Reshaping a nanobody against an HxlR-type helix-turn-helix protein

The starting design is a 120-residue nanobody that sits across helices and an adjoining loop of its target, an HTH hxlR-type domain-containing protein from Candidatus Marsarchaeota group 2. All structures and effects on binding described here are computed predictions, with no laboratory measurement behind them.

Target sequence: MQSTSKVCPIVATIHRIGSEWKLIIIRYLMDRPLRFNQLLRLSGADSKTLSRVLRQLEDEGLVRREVISTRPFAVEYSLTEQAQELRPVIEEMRRWGEKWIDLEAEARELAGVIDDA

Starting nanobody: QVQLQESGGGLVQAGGSLRLSCAASGSIDLIDSAGWYRQAPGKQRELVAHSKPLFLPYYADSVKGRFTISRDNAKNTVYLQMNSLKPEDTAVYYCNAEIDRSSGSVGNYWGQGTQVTVSS

Computed backbone of the complex, before any changes:
């Protein structure tokens, strides 16, 4: 009987953090803890999406939710130490994207109904 | 209470450069969207450049490639670097920002404006 590993750590990482909403939220939280409404405004996500993503990130041990005040009630989200280690990965993704992807063309296609040609 | 103050305007010859600064002061927790608008005599105010953290900045077609918006979050300051200035860039330039205050409330703020005059 032959044992082979089919697990690639890069692929496993993609399965864990490989959604645009997860990556964007993680990146905002790398700078400082933030509240739900701050994350909503920064990211542009709708409330249902943000709630789901934050729950997933908490369940995966990447985000911590803390009550920081009870009068008035206030909650902050922050990265765990495990998640902070993703900073160089995300930063290199940014650098690669800036170098190789025509970001102006990407922005124009996303705004296609507002093209001034 | 939050205040925006622009600086860096003035008179410059065509082809020259200026850097505008917009410093936010007061009870600031977070600056979200920020942008520069301008209004020339007899014209409507127009958006020149807009910044949202982590996203690609927006520029009006008339300034693309010549103007660059940037920010320094540690100083709560937003910049507009204006290169290759033209007489058509003459206007009052206004800073606008959406700011979370330390109290937890959010406001949209404007500076009083700074004059940029480009002579031919």
């Amino acid at each position: 009987m032959q044992s082979t590993s089919k697990v690639c750590p890069i692929v496993a990482t993609i399965h864990r953090i490989g959604s645009e909403w997860k990556l964007i939220i993680i990146r905002y939280l790398m700078d400082r803890p933030l509240r739900f409404n701050q994350l909503l405004r920064l990211s542009g996500a709708d409330s249902k999406t943000l709630s789901r993503v934050l729950r997933q990130l908490e369940d995966e041990g990447l985000v911590r939710r803390e009550v920081i005040s009870t009068r008035p009630f206030a909650v902050e989200y922050s990265l765990t130490e495990q998640a902070q280690e993703l900073r160089p990965v995300i930063e290199e993704m940014r650098r690669w994207g800036e170098k190789w992807i025509d970001l102006e063309a990407e922005a124009r296609e996303l705004a296609g109904v507002i093209d001034d040609a | 209470q939050v205040q925006l103050q622009e600086s860096g305007g003035g008179l410059v010859q065509a082809g020259g450069s200026l850097r505008l600064s917009c410093a936010a002061s007061g009870s600031i927790d977070l600056i979200d969207s920020a942008g520069w608008y301008r209004q020339a005599p007899g014209k409507q105010r127009e958006l020149v450049a807009h910044s949202k953290p982590l996203f690609l900045p927006y520029y009006a077609d008339s300034v693309k490639g010549r103007f660059t918006i940037s920010r320094d979050n540690a100083k709560n300051t937003v910049y507009l670097q204006m290169n290759s200035l033209k007489p058509e860039d003459t206007a009052v330039y206004y800073c606008n920002a959406e700011i979370d205050r330390s109290s937890g409330s959010v406001g949209n703020y404007w500076g009083q404006g700074t004059q940029v005059t480009v002579s031919s």

Residues are numbered sequentially along each chain, not by an antibody scheme. The nanobody's three binding loops all take part. In CDR1, Asp29 pairs with target Arg32, while Leu30 and Asp32 lean on target Leu42. CDR2 lies against target Arg27, Tyr28, Leu42 and Leu103. In CDR3, Asp100 and Val106 meet target Arg41. Each step mutates the working design, the best one so far, and is compared with it.

Step 1 combines Pro53→Met in CDR2 with Asp100→Thr in CDR3, and is expected to hurt binding badly. Pro53 rests on target Leu42 and hydrogen-bonds through its backbone to target Tyr28, while Asp100 forms a salt bridge with target Arg41. The variant cannot be placed reliably, so its contacts are unknown, though threonine has no charge to offer an arginine.

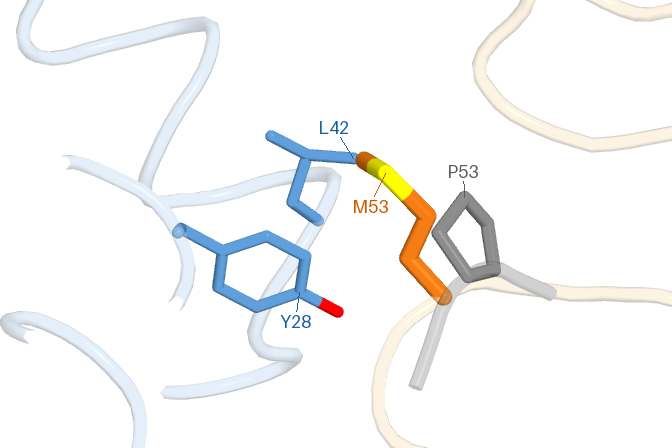
Pro53→Met near target Tyr28 and Leu42, overlaid on the earlier pose, with the old side chain gray, the new one orange and target residues blue. In every panel, a dashed line is a polar contact in that particular model; the text follows the consensus of the predictions, so the two can differ.

Step 2 makes Asp29→Asn and Leu30→Asn in CDR1, Leu54→Lys in CDR2 and Val106→Glu in CDR3. The result is far inferior by the score, with no dependable binding position. Leu54 normally lies against target Arg27 and Tyr28, where a lysine could be repelled by the arginine. Losing Asp29's charge or the nonpolar surfaces of Leu30 and Val106 may matter as much.

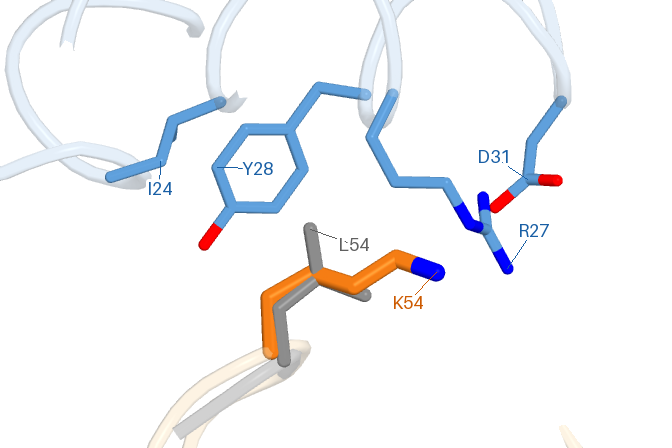
Leu54→Lys, overlaid on the earlier pose, with target Ile24, Arg27, Tyr28 and Asp31.

In step 3, Pro53→Leu and Val106→Lys are computed to be strongly unfavorable. The original residues touch target Leu42 and Arg41, respectively, and no trustworthy complex emerges for their replacements. One plausible problem is a positive lysine placed beside that arginine.

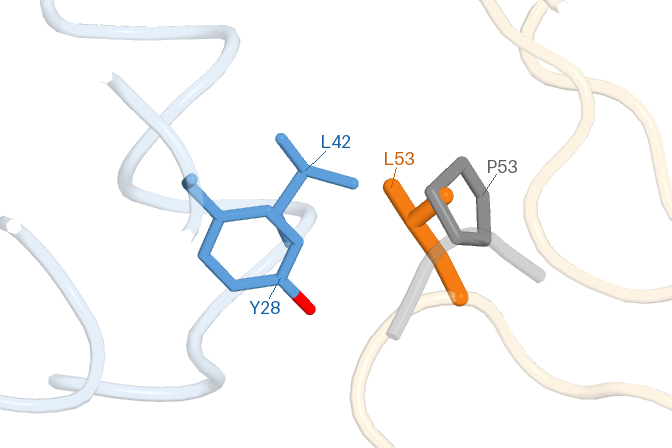
Pro53→Leu beside target Tyr28 and Leu42.

Step 4 puts Lys52→Glu, Leu54→Gln and Leu56→Ile into CDR2, along with Asp100→Asn, and the set is expected to hurt greatly. In the working design, Lys52 hydrogen-bonds to the backbone of target Arg41, and Asp100 pairs with that arginine's charge. Glutamate cannot donate such a bond and asparagine is neutral, but the variant's placement is too uncertain to confirm a cause.

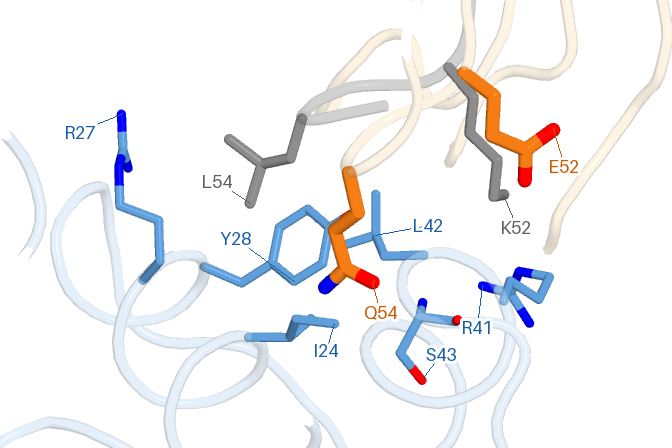
Lys52→Glu and Leu54→Gln, overlaid on the earlier pose, near target Arg27, Tyr28, Arg41 and Leu42.

Lys52→Trp and Pro53→Val, in step 5, give a design that is much inferior by the score. Both original residues sit against target Leu42. A bulky ring and the loss of proline's rigidity might disturb that fit, though there is no reliable model of the new interface.

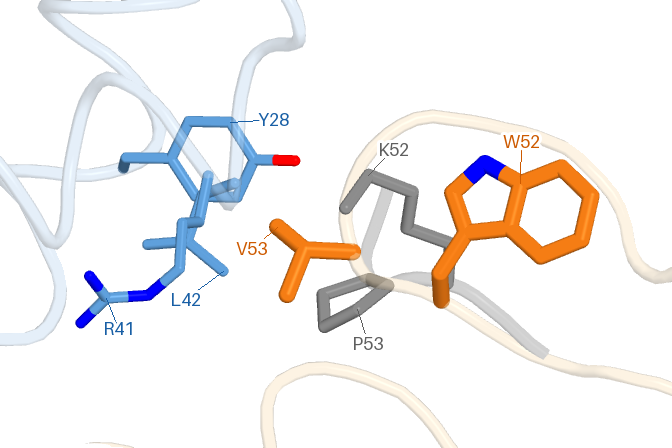
Lys52→Trp and Pro53→Val, overlaid on the earlier pose, with target Tyr28, Arg41 and Leu42.

Step 6 tries Pro53→Ile with Leu54→Gly, a pairing computed to be highly unfavorable. The nanobody finds no convincing position. Glycine removes the side chain that covers target Arg27 and Tyr28, and both mutations probably loosen CDR2.

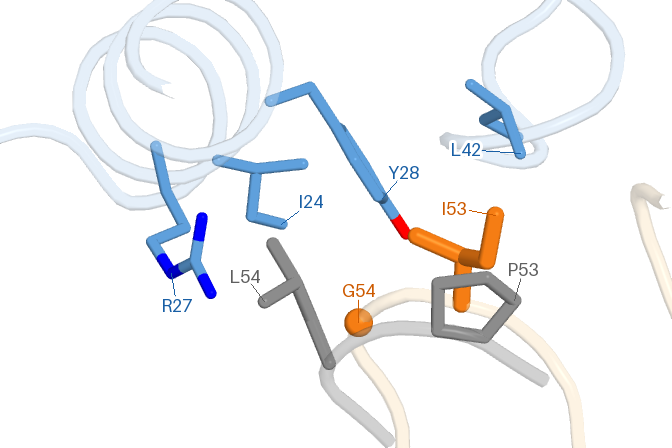
Pro53→Ile and Leu54→Gly with target Ile24, Arg27, Tyr28 and Leu42.

Step 7 gives the same positions aromatic rings, Pro53→Tyr and Leu54→Trp, and is expected to hurt severely. The fit around target Tyr28 gives way to an uncertain arrangement. Shrinking and enlarging residue 54 have both gone poorly, but each time Pro53 also changes, so the effects cannot be separated.

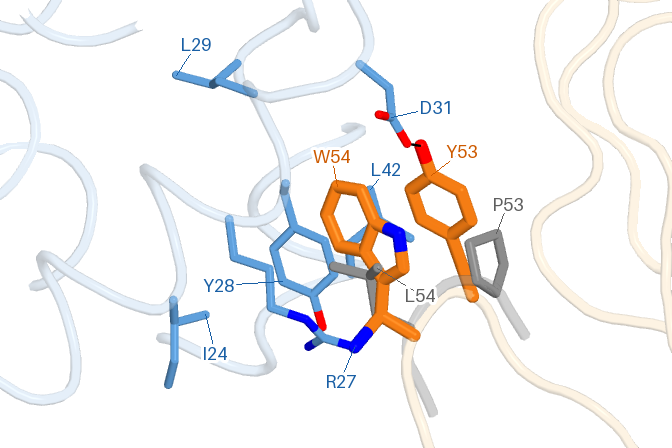
Pro53→Tyr and Leu54→Trp among target residues including Arg27, Tyr28 and Leu42.

Step 8 joins Leu56→Ile in CDR2 to Gly104→Asp in CDR3, and the variant is superior by the score. Isoleucine keeps leucine's hydrophobic contact with target Leu103. Gly104 only grazes target Arg35, and the aspartate has no consistent partner here, so the contacts do not explain the gain. Extra negative charge near an arginine-rich surface may contribute. Both mutations enter the working design.

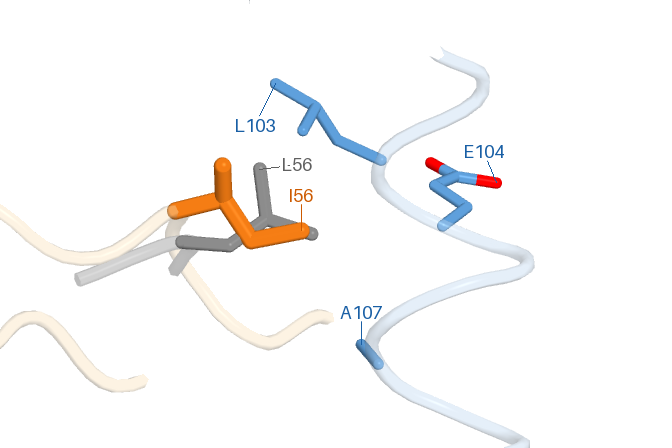
Leu56→Ile with target Leu103, Glu104 and Ala107.

In step 9, Asp32→Leu in CDR1 and Ser102→Leu in CDR3 are together expected to help. The binder's Asp32 touches target Leu42, whereas leucine reaches both that residue and target Arg41. A nonpolar side chain plausibly suits a leucine and the carbon stem of an arginine better. Residue 102 has no lasting target contact in either form. Binder Leu30 loses touch with target Gln38, and binder Lys52 loses its bond to target Arg41, yet both mutations carry forward.

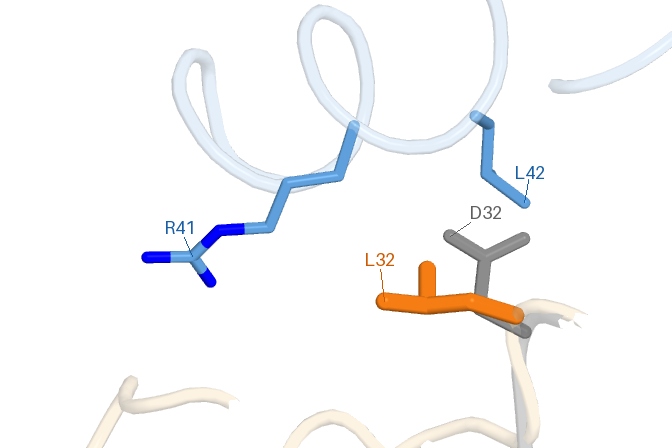
Asp32→Leu beside target Arg41 and Leu42.

Step 10 introduces Asp29→Gln, Leu32→Ile and Ser33→Tyr in CDR1, plus Val106→Gln, and is computed to be unfavorable. By now Asp29 forms salt bridges with target Arg32 and Arg35. Glutamine keeps its hydrogen bonds but loses both bridges, a likely cost. Ile32 packs much as leucine does, and Tyr33 finds no steady partner. New links from binder Gln106 and Glu98 to target Arg41 apparently do not compensate, and the working design stays.

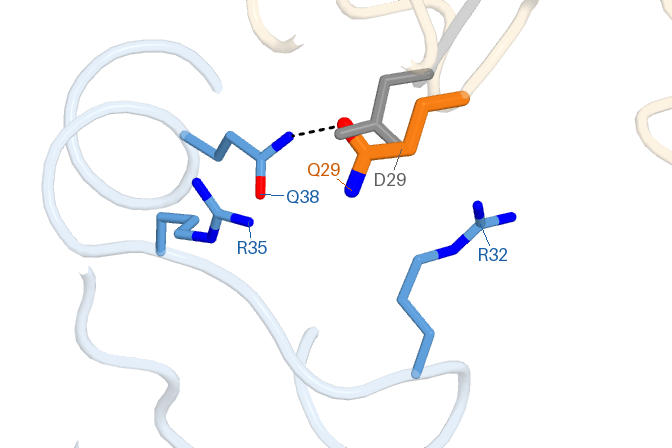
Asp29→Gln with target Arg32, Arg35 and Gln38.

With Asp29→His and the CDR2 mutation Tyr58→Phe, step 11 is far inferior by the score. Histidine retains the backbone hydrogen bond to target Arg32 but gives up both salt bridges and the hydrogen bond to target Gln38. Residue 58 makes no regular contact before or after, which points suspicion at position 29.

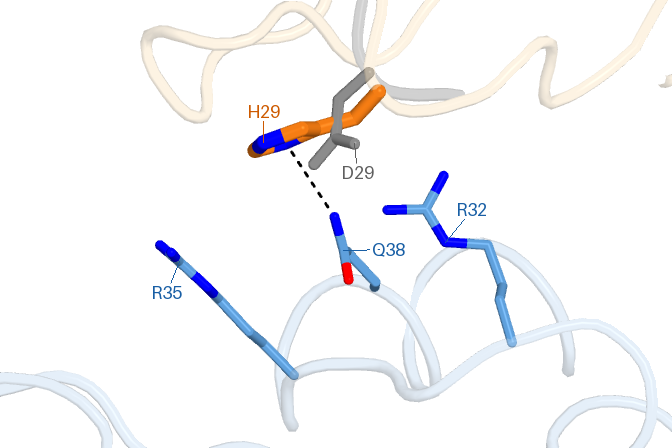
Asp29→His with target Arg32, Arg35 and Gln38.

Step 12 pairs Phe55→Arg in CDR2 with the reversal Asp104→Gly, and is expected to hurt. Phe55 only brushes target Tyr28 and Leu42, while arginine gains a hydrogen bond to the backbone of target Ser43. In the current working design, however, Asp104 forms a salt bridge with target Arg41, and glycine erases it. That loss may outweigh the new bond and the contacts regained by binder Leu30 and Lys52.

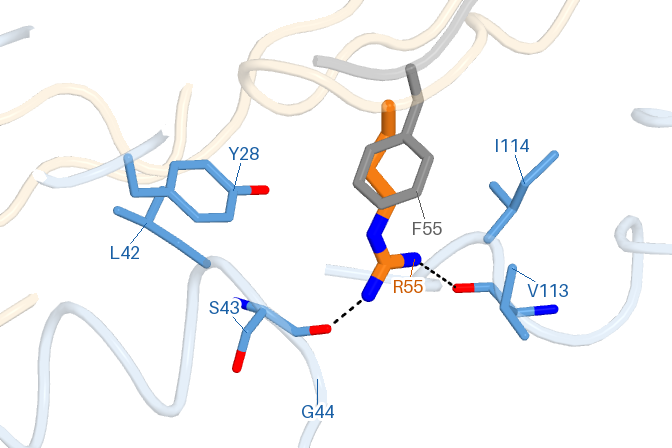
Phe55→Arg among target residues including Tyr28, Leu42 and Ser43.

Pro53→Leu and Phe55→Met make up step 13, which is computed to be unfavorable. Leu53 keeps the backbone bond to target Tyr28 and adds packing against target Tyr28 and Leu42, while Met55 hardly meets the target. Leucine can therefore fit at position 53. Binder Leu30 does slip off target Leu42, but the contacts offer no clear explanation.

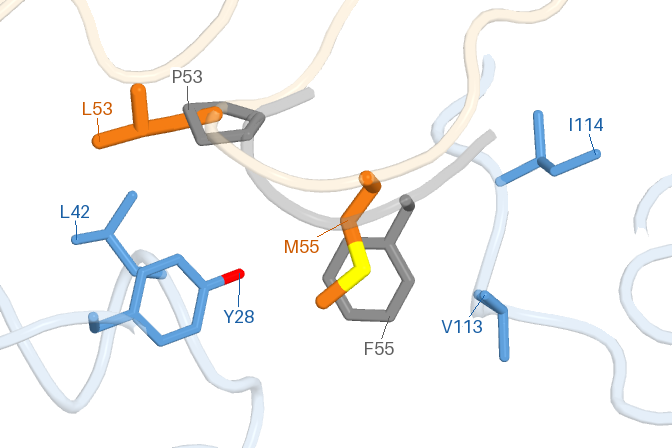
Pro53→Leu and Phe55→Met with target Tyr28, Leu42, Val113 and Ile114.

Step 14 combines Asp29→Gln with Ser105→Gln in CDR3, and is expected to hurt a great deal. Gln29 holds only the backbone bond to target Arg32, and binder Asp100 also loses its salt bridge to target Arg41. Residue 105 has no stable contact either way, so lost charge pairing is the likeliest cause.

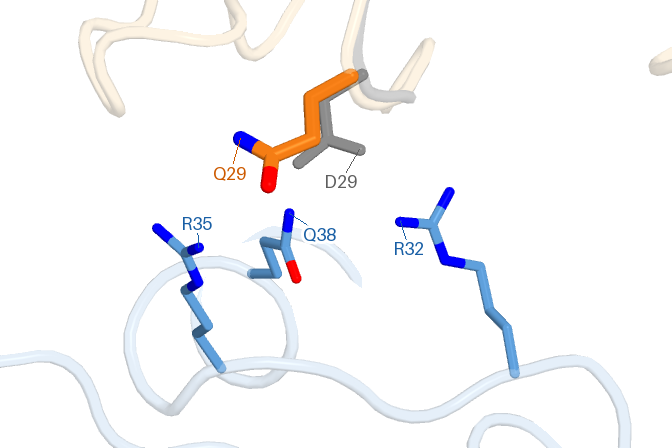
Asp29→Gln beside target Arg32, Arg35 and Gln38.

In step 15, Leu54→Glu and Asp100→Arg leave the design greatly inferior by the score, without a credible placement. Glutamate replaces a nonpolar contact with target Arg27 and Tyr28. Arginine reverses the charge of a residue that engages target Gln38 and Arg41, probably turning attraction into repulsion.

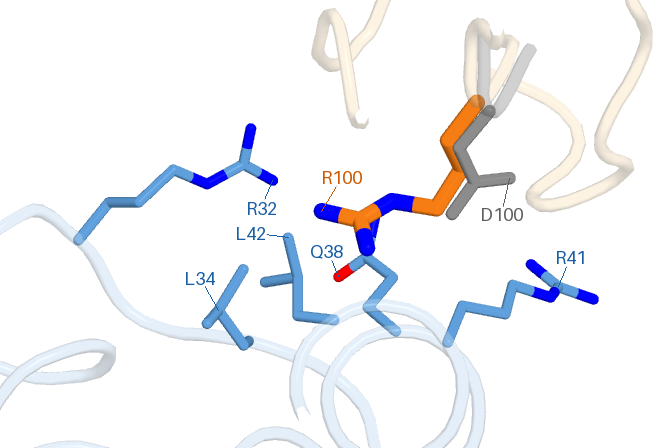
Asp100→Arg, overlaid on the earlier pose, near target Arg32, Leu34, Gln38, Arg41 and Leu42.

Step 16 makes Ile28→Val in CDR1 and Arg101→Gln, Ser103→Asp and Val106→Ala in CDR3, a set computed to be favorable. Ala106 still rests on target Arg41, Gln101 just skims target Arg35, and the binder's Val28 and Asp103 make no persistent contact. Elsewhere, binder Ile56 gains packing against target Glu104, and binder Asp104 gains a hydrogen bond to target Asn37. A more negative CDR3 may settle better against the arginines, though no single mutation can be credited. All four are kept.

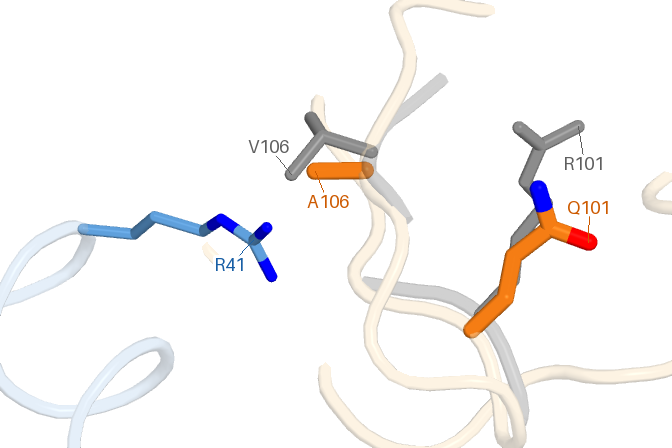
Val106→Ala and Arg101→Gln with target Arg41.

Step 17 tests Leu32→Tyr with Asp104→Trp, and the outcome is inferior by the score. Tyrosine keeps leucine's contacts and adds target Gln38. Tryptophan lies against target Arg35, Pro72 and Ala74, but forfeits the aspartate's salt bridges to target Arg35 and Arg41 and its bond to target Asn37. The nanobody shifts, breaking its Pro53 bond to target Tyr28 and its Leu54 contact with target Arg27. The added packing seems a poor trade for those interactions.

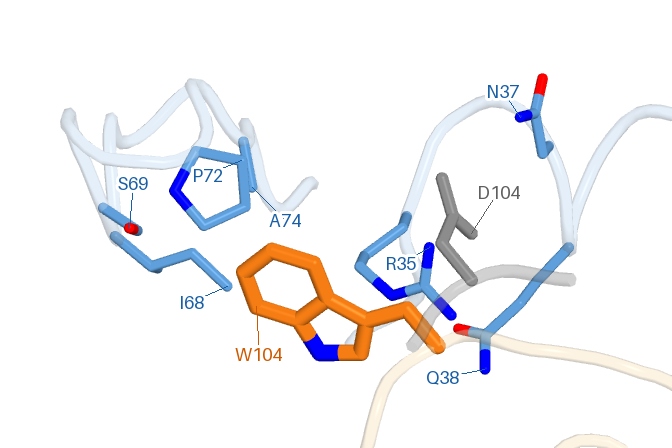
Asp104→Trp among target residues including Arg35, Asn37, Pro72 and Ala74.

The best design overall comes from step 16 and carries Ile28→Val, Asp32→Leu, Leu56→Ile, Arg101→Gln, Ser102→Leu, Ser103→Asp, Gly104→Asp and Val106→Ala. It is far superior to the start by the score, although its interface is predicted with only moderate confidence.

Final nanobody: QVQLQESGGGLVQAGGSLRLSCAASGSVDLILSAGWYRQAPGKQRELVAHSKPLFIPYYADSVKGRFTISRDNAKNTVYLQMNSLKPEDTAVYYCNAEIDQLDDSAGNYWGQGTQVTVSS

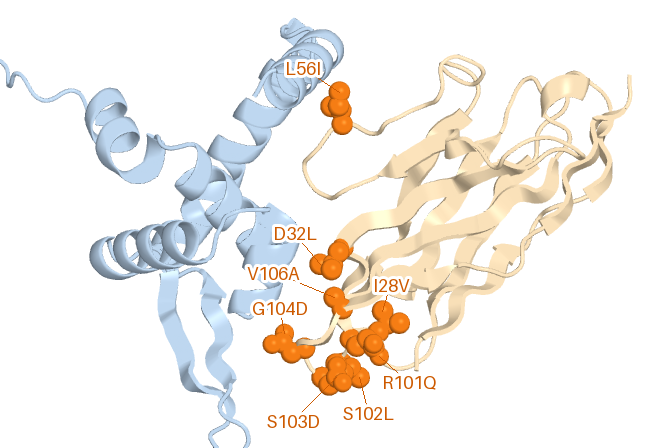
The whole final complex, with the target pale blue, the nanobody pale orange and side chains that differ from the start as orange spheres.

The predictions favor acidic side chains facing the target's arginine cluster. Binder Asp29 pairs with target Arg32 and Arg35, and binder Asp100 and Asp104 pair with target Arg35 and Arg41, supported by hydrogen bonds to target Asn37 and Gln38. Around them, the favored packing comes from modest nonpolar side chains: binder Leu30 and Leu32 on target Leu42, Ala106 on target Arg41, Leu54 on target Arg27 and Tyr28, and Ile56 on target Leu103. The preferred design also keeps Lys52 against target Leu42, Pro53 bonded to target Tyr28 and framework Lys64 paired with target Glu104.

The predictions argue against neutralizing or reversing those three aspartates, adding positive charge near the arginines, replacing binder Pro53 or Leu54, and trading polar contacts for aromatic bulk. Because every step changes several residues, these preferences are inferred from combinations. Together they favor a binder that meets the arginines with aspartates, covers the nearby leucines with aliphatic side chains and preserves the shape of CDR2.